Editing a nanobody against an AMIN domain-containing protein

The target was an AMIN domain-containing protein from Betaproteobacteria, possibly a single domain of the full protein. Its binding site combined several strands, a short helical stretch and nearby loops, with both hydrophobic and charged side chains. The binder was a nanobody (VHH) of 119 residues.

Target sequence: MTIRSAFAFAAALALPLASHAADPVKIEIFLGGQLKQSVTLVGPNASARFTPHEMPDTTLELRLIAPEPVILEMKETAGQGAGSEAIGRIKLVSAGSSVAVADIKGNRFHNPYVLVRKD

Starting nanobody: EVQLVESGGGLVQPGGSLRLSCAASGFTISDYNMSWVRQAPGKGLEWIGRIEDDGKTYYNPSLKSLVTISRDNSKNTLYLQMNSLRAEDTATYYCARMVYESGYASFIWGQGTTVTVSS

In silico complex, binder last:
Amino acid sequence: MTIRSAFAFAAALALPLASHAADPVKIEIFLGGQLKQSVTLVGPNASARFTPHEMPDTTLELRLIAPEPVILEMKETAGQGAGSEAIGRIKLVSAGSSVAVADIKGNRFHNPYVLVRKD
Amino acid sequence: EVQLVESGGGLVQPGGSLRLSCAASGFTISDYNMSWVRQAPGKGLEWIGRIEDDGKTYYNPSLKSLVTISRDNSKNTLYLQMNSLRAEDTATYYCARMVYESGYASFIWGQGTTVTVSS
Repeated sequence: MTIRSAFAFAAALALPLASHAADPVKIEIFLGGQLKQSVTLVGPNASARFTPHEMPDTTLELRLIAPEPVILEMKETAGQGAGSEAIGRIKLVSAGSSVAVADIKGNRFHNPYVLVRKD
Repeated sequence: EVQLVESGGGLVQPGGSLRLSCAASGFTISDYNMSWVRQAPGKGLEWIGRIEDDGKTYYNPSLKSLVTISRDNSKNTLYLQMNSLRAEDTATYYCARMVYESGYASFIWGQGTTVTVSS
């Protein structure tokens, strides 16, 4: 039956290339154990810039430098004027991996965020 | 093999004090920055503080009056002294060693010890 052959061929075409898009990287950002932001980044150099929950004077930017292993760059701009910016680079090799930004060498972050990879 | 084993958790009454230990093997703790982090039930991770390889300590400003980090290099052991404990200090407490590779921070974690503050 020619119809059954057509279904098998069509099903195979529906799967391959669409399923190979870059996997999303999901990051949760905590301060004091409270979730301040969830971020999803797809593909190299994807970035997000946001004001974390209940922190109106703070802007965070999270950029995916590399998706495998996950390497992130995080920038904090907090308050006004000079010295308001901090930047750190973070490697999160698997789901559940975490980094406290206060522990990054040379760190000038105003807040002791913890980043957790969820994917 | 690098290993971190926390101990000293248990039940304590409000207002009480407790000292947690983190025994390290496979490396010398005074060669690394060492940190304490906690997770209360239903909450995200919260950075407590660190002791640097030179012995200098840094604390989360919200916890600074409640905690003291120290180490005994002859026992290769990190300590967290907690005082004036409250119900909200109920959490699993983890020690961590920072791994710093080519400008990227990541952590090696212990398995955690649970502190319950309850009447």

Residues are numbered sequentially along each chain, not by an antibody scheme. All structures and changes in binding were computed, and none was measured in an experiment.

In the starting model, the binder's Ser35, Trp47, Arg50, Met98 and Phe107 surrounded Asp103 in the target's helix. The binder's third variable loop, CDR3, ran along the target strand carrying Arg89 and Lys91, while framework residues reached target Gly32, Gly33 and Val114. Each mutant was made from the best design so far, called the template, and compared with it.

1. The model suggested that Ser35Tyr, in CDR1, severely hindered recognition of the target. The serine had formed a hydrogen bond with target Asp103, whereas the mutant could not be placed on the target with confidence. Tyrosine also has a hydroxyl, but carries it at the far end of a large ring, which probably could not fit where the serine had sat.

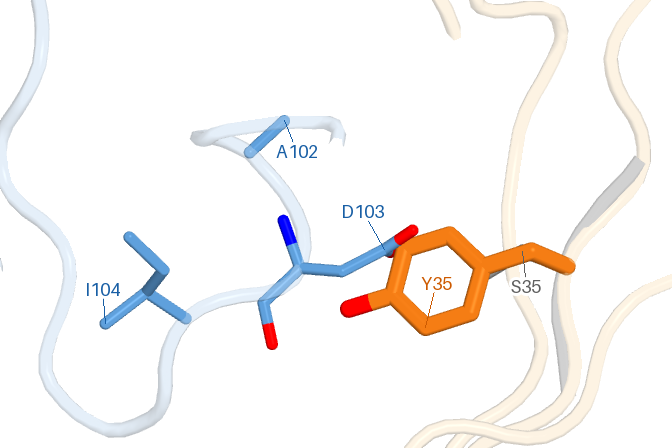
Ser35Tyr is laid onto the template's pose, with the old side chain in gray, the new one in orange, and target Ala102, Asp103 and Ile104 in blue. Throughout, dashed lines are the polar contacts of just the one model drawn; the text follows the consensus of the predictions, so the two can differ.

2. With Met98Tyr included in CDR3, the binder was predicted to track the template closely. Like methionine, the tyrosine rested against target Asp103, and it also reached Ile104 and hydrogen-bonded to the backbone of Lys105. Binder Ala105 gained contact with target Ile104, but binder Glu101 lost its salt bridge to target Lys91. Gains and losses may have cancelled, and the template kept its methionine.

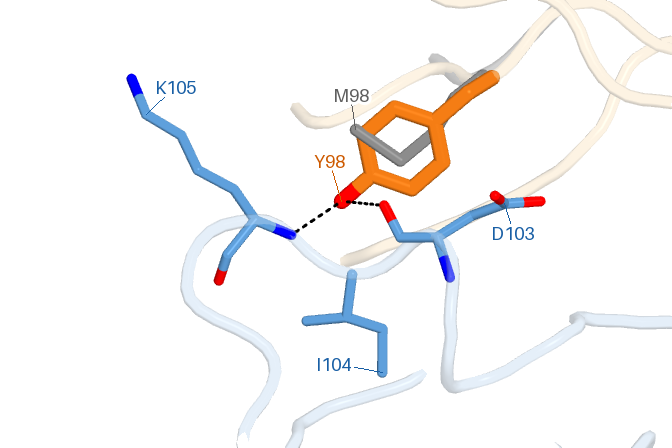
Met98Tyr is shown with target Asp103, Ile104 and Lys105.

3. Once the binder acquired Ser35Phe, the complex was expected to be far less stable. No reliable binding arrangement emerged, so there were no new contacts to interpret. Phenylalanine cannot reproduce the serine's hydrogen bond to target Asp103. Since rings with and without a hydroxyl had both fared badly, bulk was the likely shared problem.

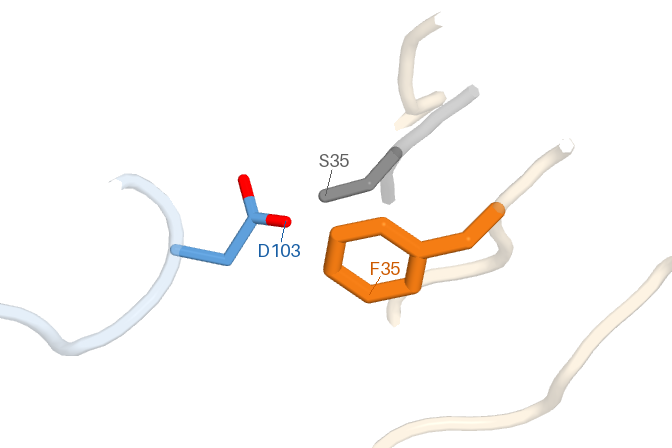
Ser35Phe is shown beside target Asp103.

4. Asn33Asp, in CDR1, likely made the nanobody a tighter binder than the template, according to the prediction. The asparagine had made no consistent contact with the target, but the aspartate formed a salt bridge with Lys105 in a target loop. Binder Phe107 also gained contact with target Ser98. Aspartate has nearly the shape of asparagine, so the benefit plausibly came from adding a complementary charge without adding bulk. This mutant became the template.

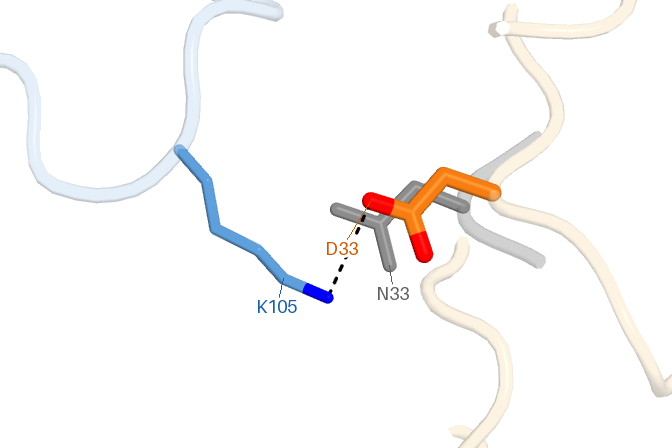
Asn33Asp is shown beside target Lys105.

5. The predicted affinity conferred by Glu52Arg, in CDR2, trailed that of the template by a wide margin. The glutamate had only grazed target Lys105, yet with arginine the model found no convincing placement for the binder. Charges act beyond direct contact, so a long, positive side chain may have repelled the lysine or competed with it for binder Asp33. Glu52 was retained.

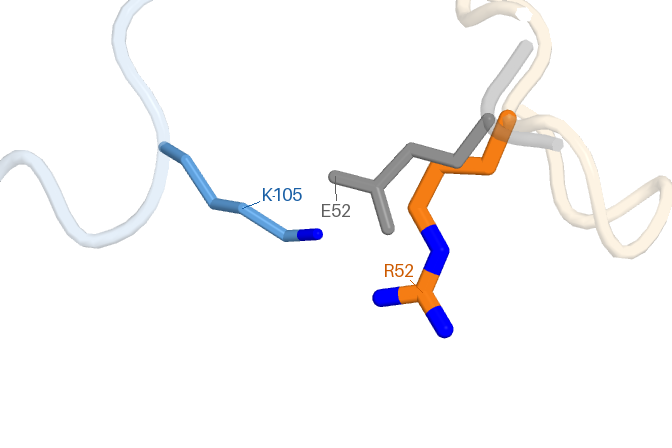
Glu52Arg is shown with target Lys105.

6. Ser106Tyr, in CDR3, seemed to diminish the modelled affinity. The serine had lightly touched target Lys91 and Val99. The tyrosine lay against Lys91, and binder Trp109 gained contact with target Ser98. These added contacts did not explain the decline, although a large ring might have strained the loop. The edit was dropped.

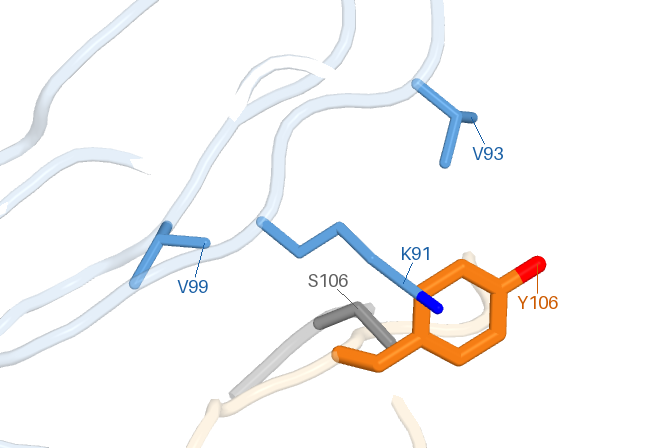
Ser106Tyr is shown with target Lys91, Val93 and Val99.

7. The model suggested that Ala105Ile, in CDR3, hindered recognition of the target. In the template, the alanine's backbone had hydrogen-bonded to that of target Lys91. Isoleucine kept this bond, added one to the backbone of Arg89, and pressed against target Ile90, Asp103 and Ile104. Binder Asp53 gained a salt bridge to target Lys105, and binder Trp109 replaced Phe107 against target Ser98. The richer contacts gave no clear reason for the result, but fitting a branched side chain between the target's strand and helix may have carried a cost. Ala105 stayed.

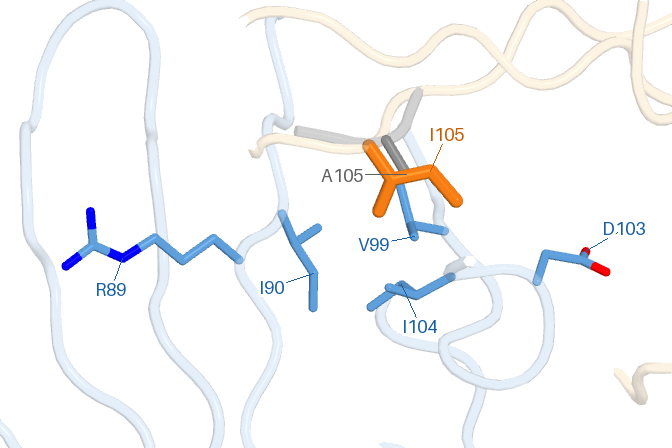
Ala105Ile is shown with target Arg89, Ile90, Val99, Asp103 and Ile104.

8. With Phe107Leu included in CDR3, the binder was predicted to outbind the template. Phenylalanine had touched target Ser98, Val99, Ala100 and Asp103, whereas leucine touched only Val99. Elsewhere, binder Asp53 gained a salt bridge to target Lys105 and binder Ala105 met target Ile104, while binder Arg50 lost its salt bridge to target Asp103. A smaller hydrophobic side chain may have let the surrounding loops settle more comfortably. The template now carried Asn33Asp and Phe107Leu.

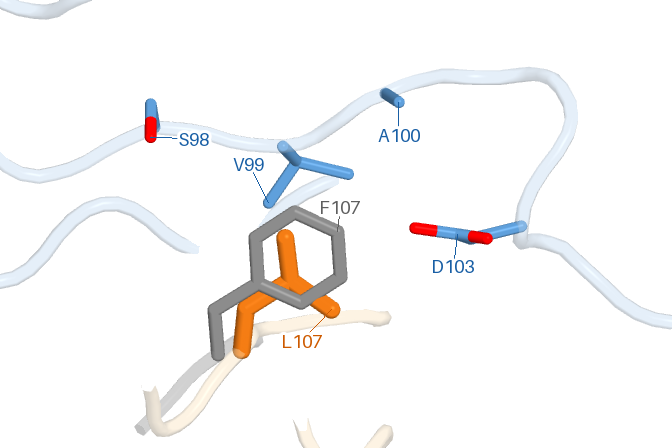
Phe107Leu is shown with target Ser98, Val99, Ala100 and Asp103.

9. When the binder acquired Tyr104His, in CDR3, the computed complex was much less stable. Tyrosine had lain against target Ile71 and Arg89, but histidine merely brushed Lys91. The salt bridge from binder Asp53 to target Lys105 disappeared, as did the contact between binder Ala105 and target Ile104. Histidine apparently failed to hold this part of the loop against the target's strands, with effects that spread further. The template was unchanged.

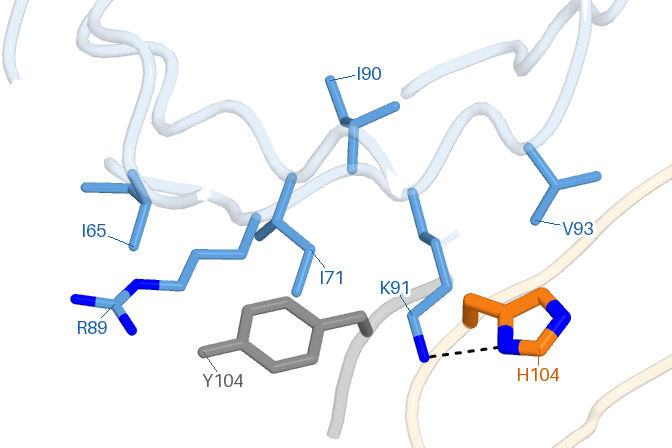
Tyr104His is shown among target residues including Ile71, Arg89 and Lys91.

10. Gly103Ala, in CDR3, likely made the nanobody a looser binder than the template, as modelled. Both residues made only glancing contact with target Arg89, but in the mutant binder Ala105 no longer reached target Ile104. Glycine permits backbone angles that other residues disfavor, so even an added methyl group could have altered the loop's shape. The glycine was kept.

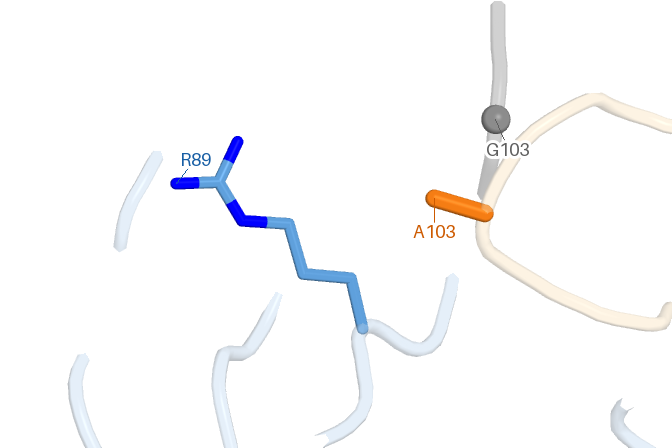
Gly103Ala is shown beside target Arg89.

11. The computed affinity conferred by Ser106Asp fell far below that of the template. Serine had skimmed target Lys91 and Val99, and aspartate skimmed Lys91 and Val93 without forming a salt bridge. Binder Tyr100 gained a hydrogen bond to the backbone of target Asp103 and contact with Lys105. However, binder Ala105 lost its backbone bond to target Arg89, binder Leu107 left target Val99, and binder Asp53 lost its salt bridge to target Lys105. Together with Ser106Tyr, this suggested that the loop sat best with a small, uncharged residue here, despite the nearby lysine. Ser106 remained.

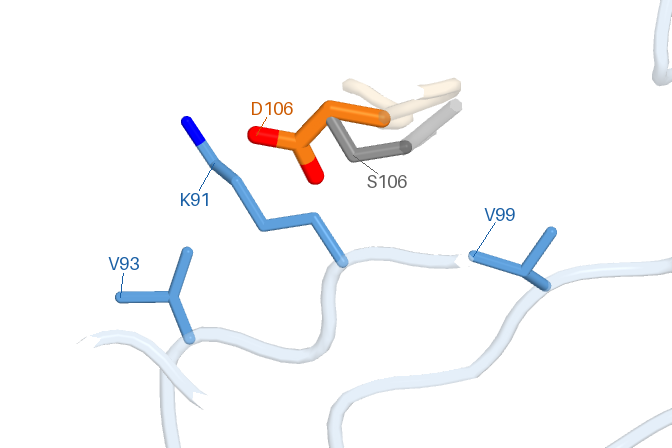
Ser106Asp is shown with target Lys91, Val93 and Val99.

12. Met98Ile seemed to enhance the predicted affinity. Isoleucine rested against target Asp103, as methionine had. Binder Tyr100 gained a hydrogen bond to the backbone of that aspartate, while binder Ala105 lost contact with target Ile104. Isoleucine is branched near the backbone and less flexible than methionine, so it may have steadied the base of CDR3. The edit joined Asn33Asp and Phe107Leu in the template.

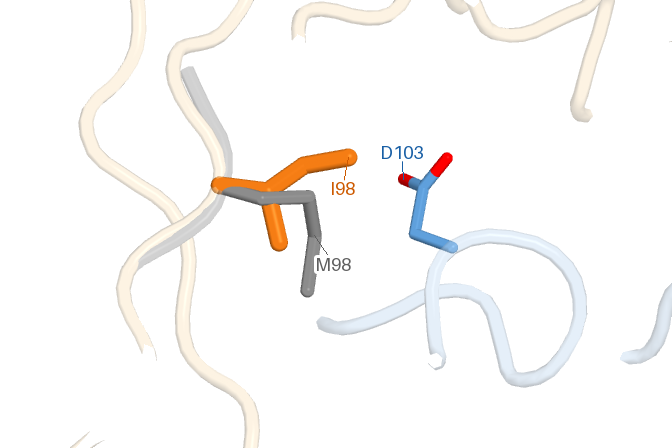
Met98Ile is shown beside target Asp103.

13. The model suggested that Tyr104Glu did not appreciably affect recognition of the target. Glutamate lay against target Ile71 and Arg89, just as tyrosine had, and formed no salt bridge with the arginine. An aromatic ring therefore appeared dispensable on this template, perhaps because glutamate's methylene groups supplied enough contact. With no clear gain, the edit was not carried forward.

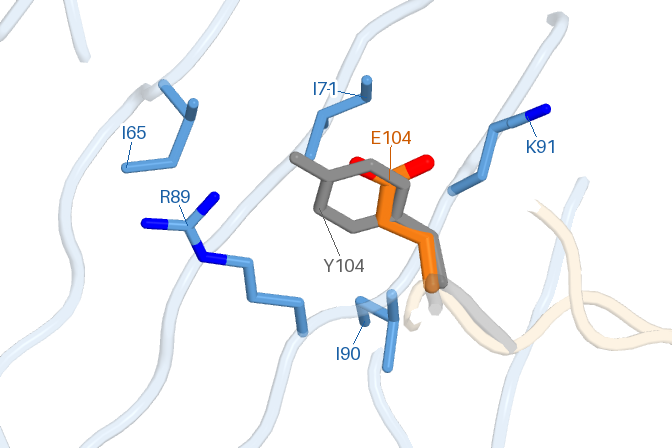
Tyr104Glu is shown among target residues including Ile65, Ile71 and Arg89.

14. With Tyr104Ser included, the binder was expected to keep pace with the template. Serine preserved the contact with target Arg89 and exchanged Ile71 for Ile90. Both tolerated replacements had stayed against Arg89 whereas histidine had not, so that contact may have mattered more than size. Histidine had been tried before Met98Ile, however, which made the comparison imperfect. The template kept Tyr104.

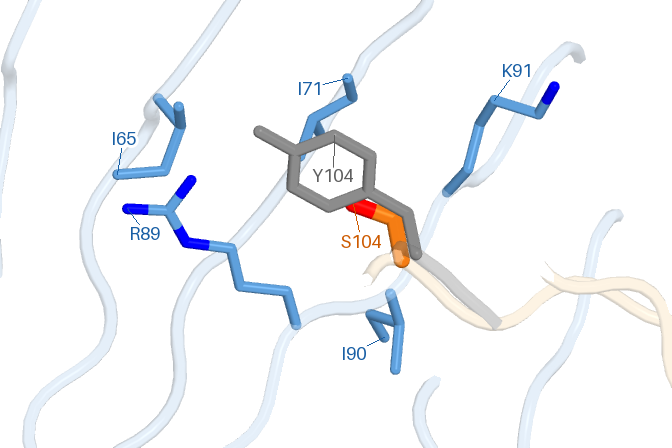
Tyr104Ser is shown among target residues including Ile71, Arg89 and Ile90.

15. Once the binder acquired Arg50Ile, in CDR2, the complex was predicted to be far less stable. Arginine had hydrogen-bonded to the backbone of target Ala102 and leaned on Asp103, and the mutant had no dependable position on the target. Isoleucine lacks arginine's reach, positive charge and side-chain hydrogen-bond donors, any of which may have been needed beside the target's helix. Arg50 was retained.

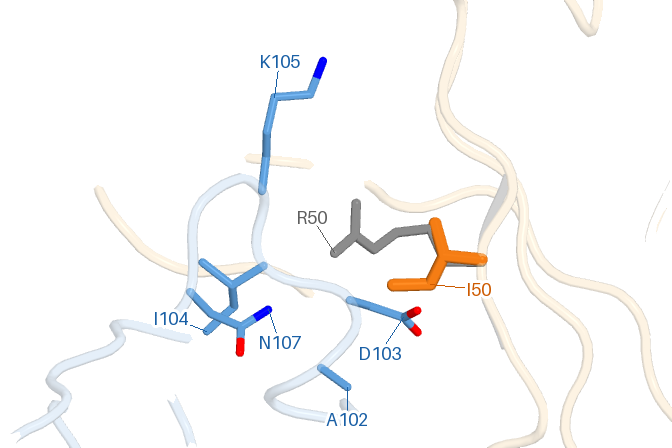
Arg50Ile is laid onto the template's pose, with target Ala102, Asp103, Ile104, Lys105 and Asn107.

16. The modelled affinity conferred by Ile98Gln lagged far behind that of the template. Glutamine kept the contact with target Asp103 and added a hydrogen bond to it, and binder Ala105 regained target Ile104. Binder Arg50, though, no longer rested against Asp103. Methionine, tyrosine and isoleucine all offer more nonpolar surface, so the amide may have been costly to bury or may have disturbed the aspartate's other partners. The edit was set aside.

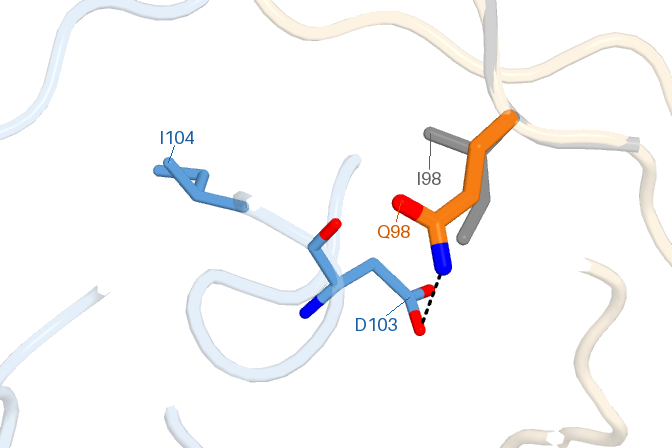
Ile98Gln is shown with target Asp103 and Ile104.

The best design overall was mutant 12, which carried Asn33Asp, Met98Ile and Phe107Leu. It was predicted to bind far better than the starting nanobody, and its interface was modelled with confidence.

Final nanobody: EVQLVESGGGLVQPGGSLRLSCAASGFTISDYDMSWVRQAPGKGLEWIGRIEDDGKTYYNPSLKSLVTISRDNSKNTLYLQMNSLRAEDTATYYCARIVYESGYASLIWGQGTTVTVSS

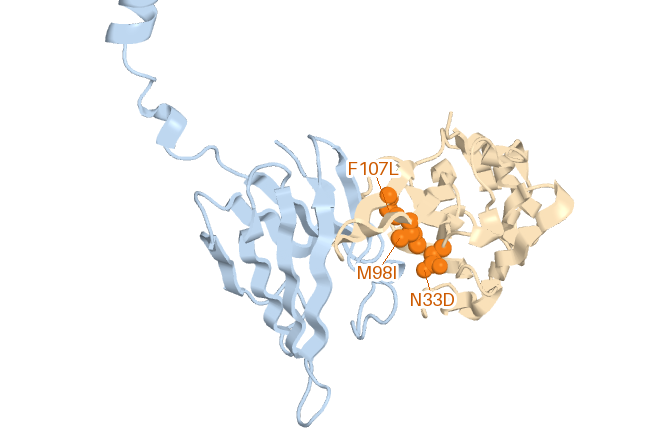
The whole final complex is shown with the target in pale blue, the binder in pale orange, and the side chains changed by Asn33Asp, Met98Ile and Phe107Leu as orange spheres.

Taken together, the predictions favored a binder that closely surrounded target Asp103. On the binder, this meant a small hydrogen-bonding serine at 35, a long, positive arginine at 50 and a hydrophobic residue at 98, where isoleucine did best, alongside the unedited Trp47. Around target Lys105 they favored acidic side chains, with binder Asp33 and Asp53 forming salt bridges and Glu52 lying against the lysine.

Along the target's strands, the predictions favored a CDR3 that paired its backbone with target Arg89 and Lys91 and kept its own Gly103, Ala105 and Ser106 small. Binder Glu101 supplied a salt bridge to target Lys91, and leucine was preferred to phenylalanine at binder position 107, against target Val99. Binder position 104 accepted tyrosine, glutamate or serine, each in contact with target Arg89.

The binder changes that the predictions disfavored were aromatic rings at 35, isoleucine at 50, a charge reversal at 52, glutamine at 98, histidine at 104, and the larger or charged residues tried at 103, 105 and 106. Added contacts alone were a poor guide, and the favored edits were modest changes of charge or shape.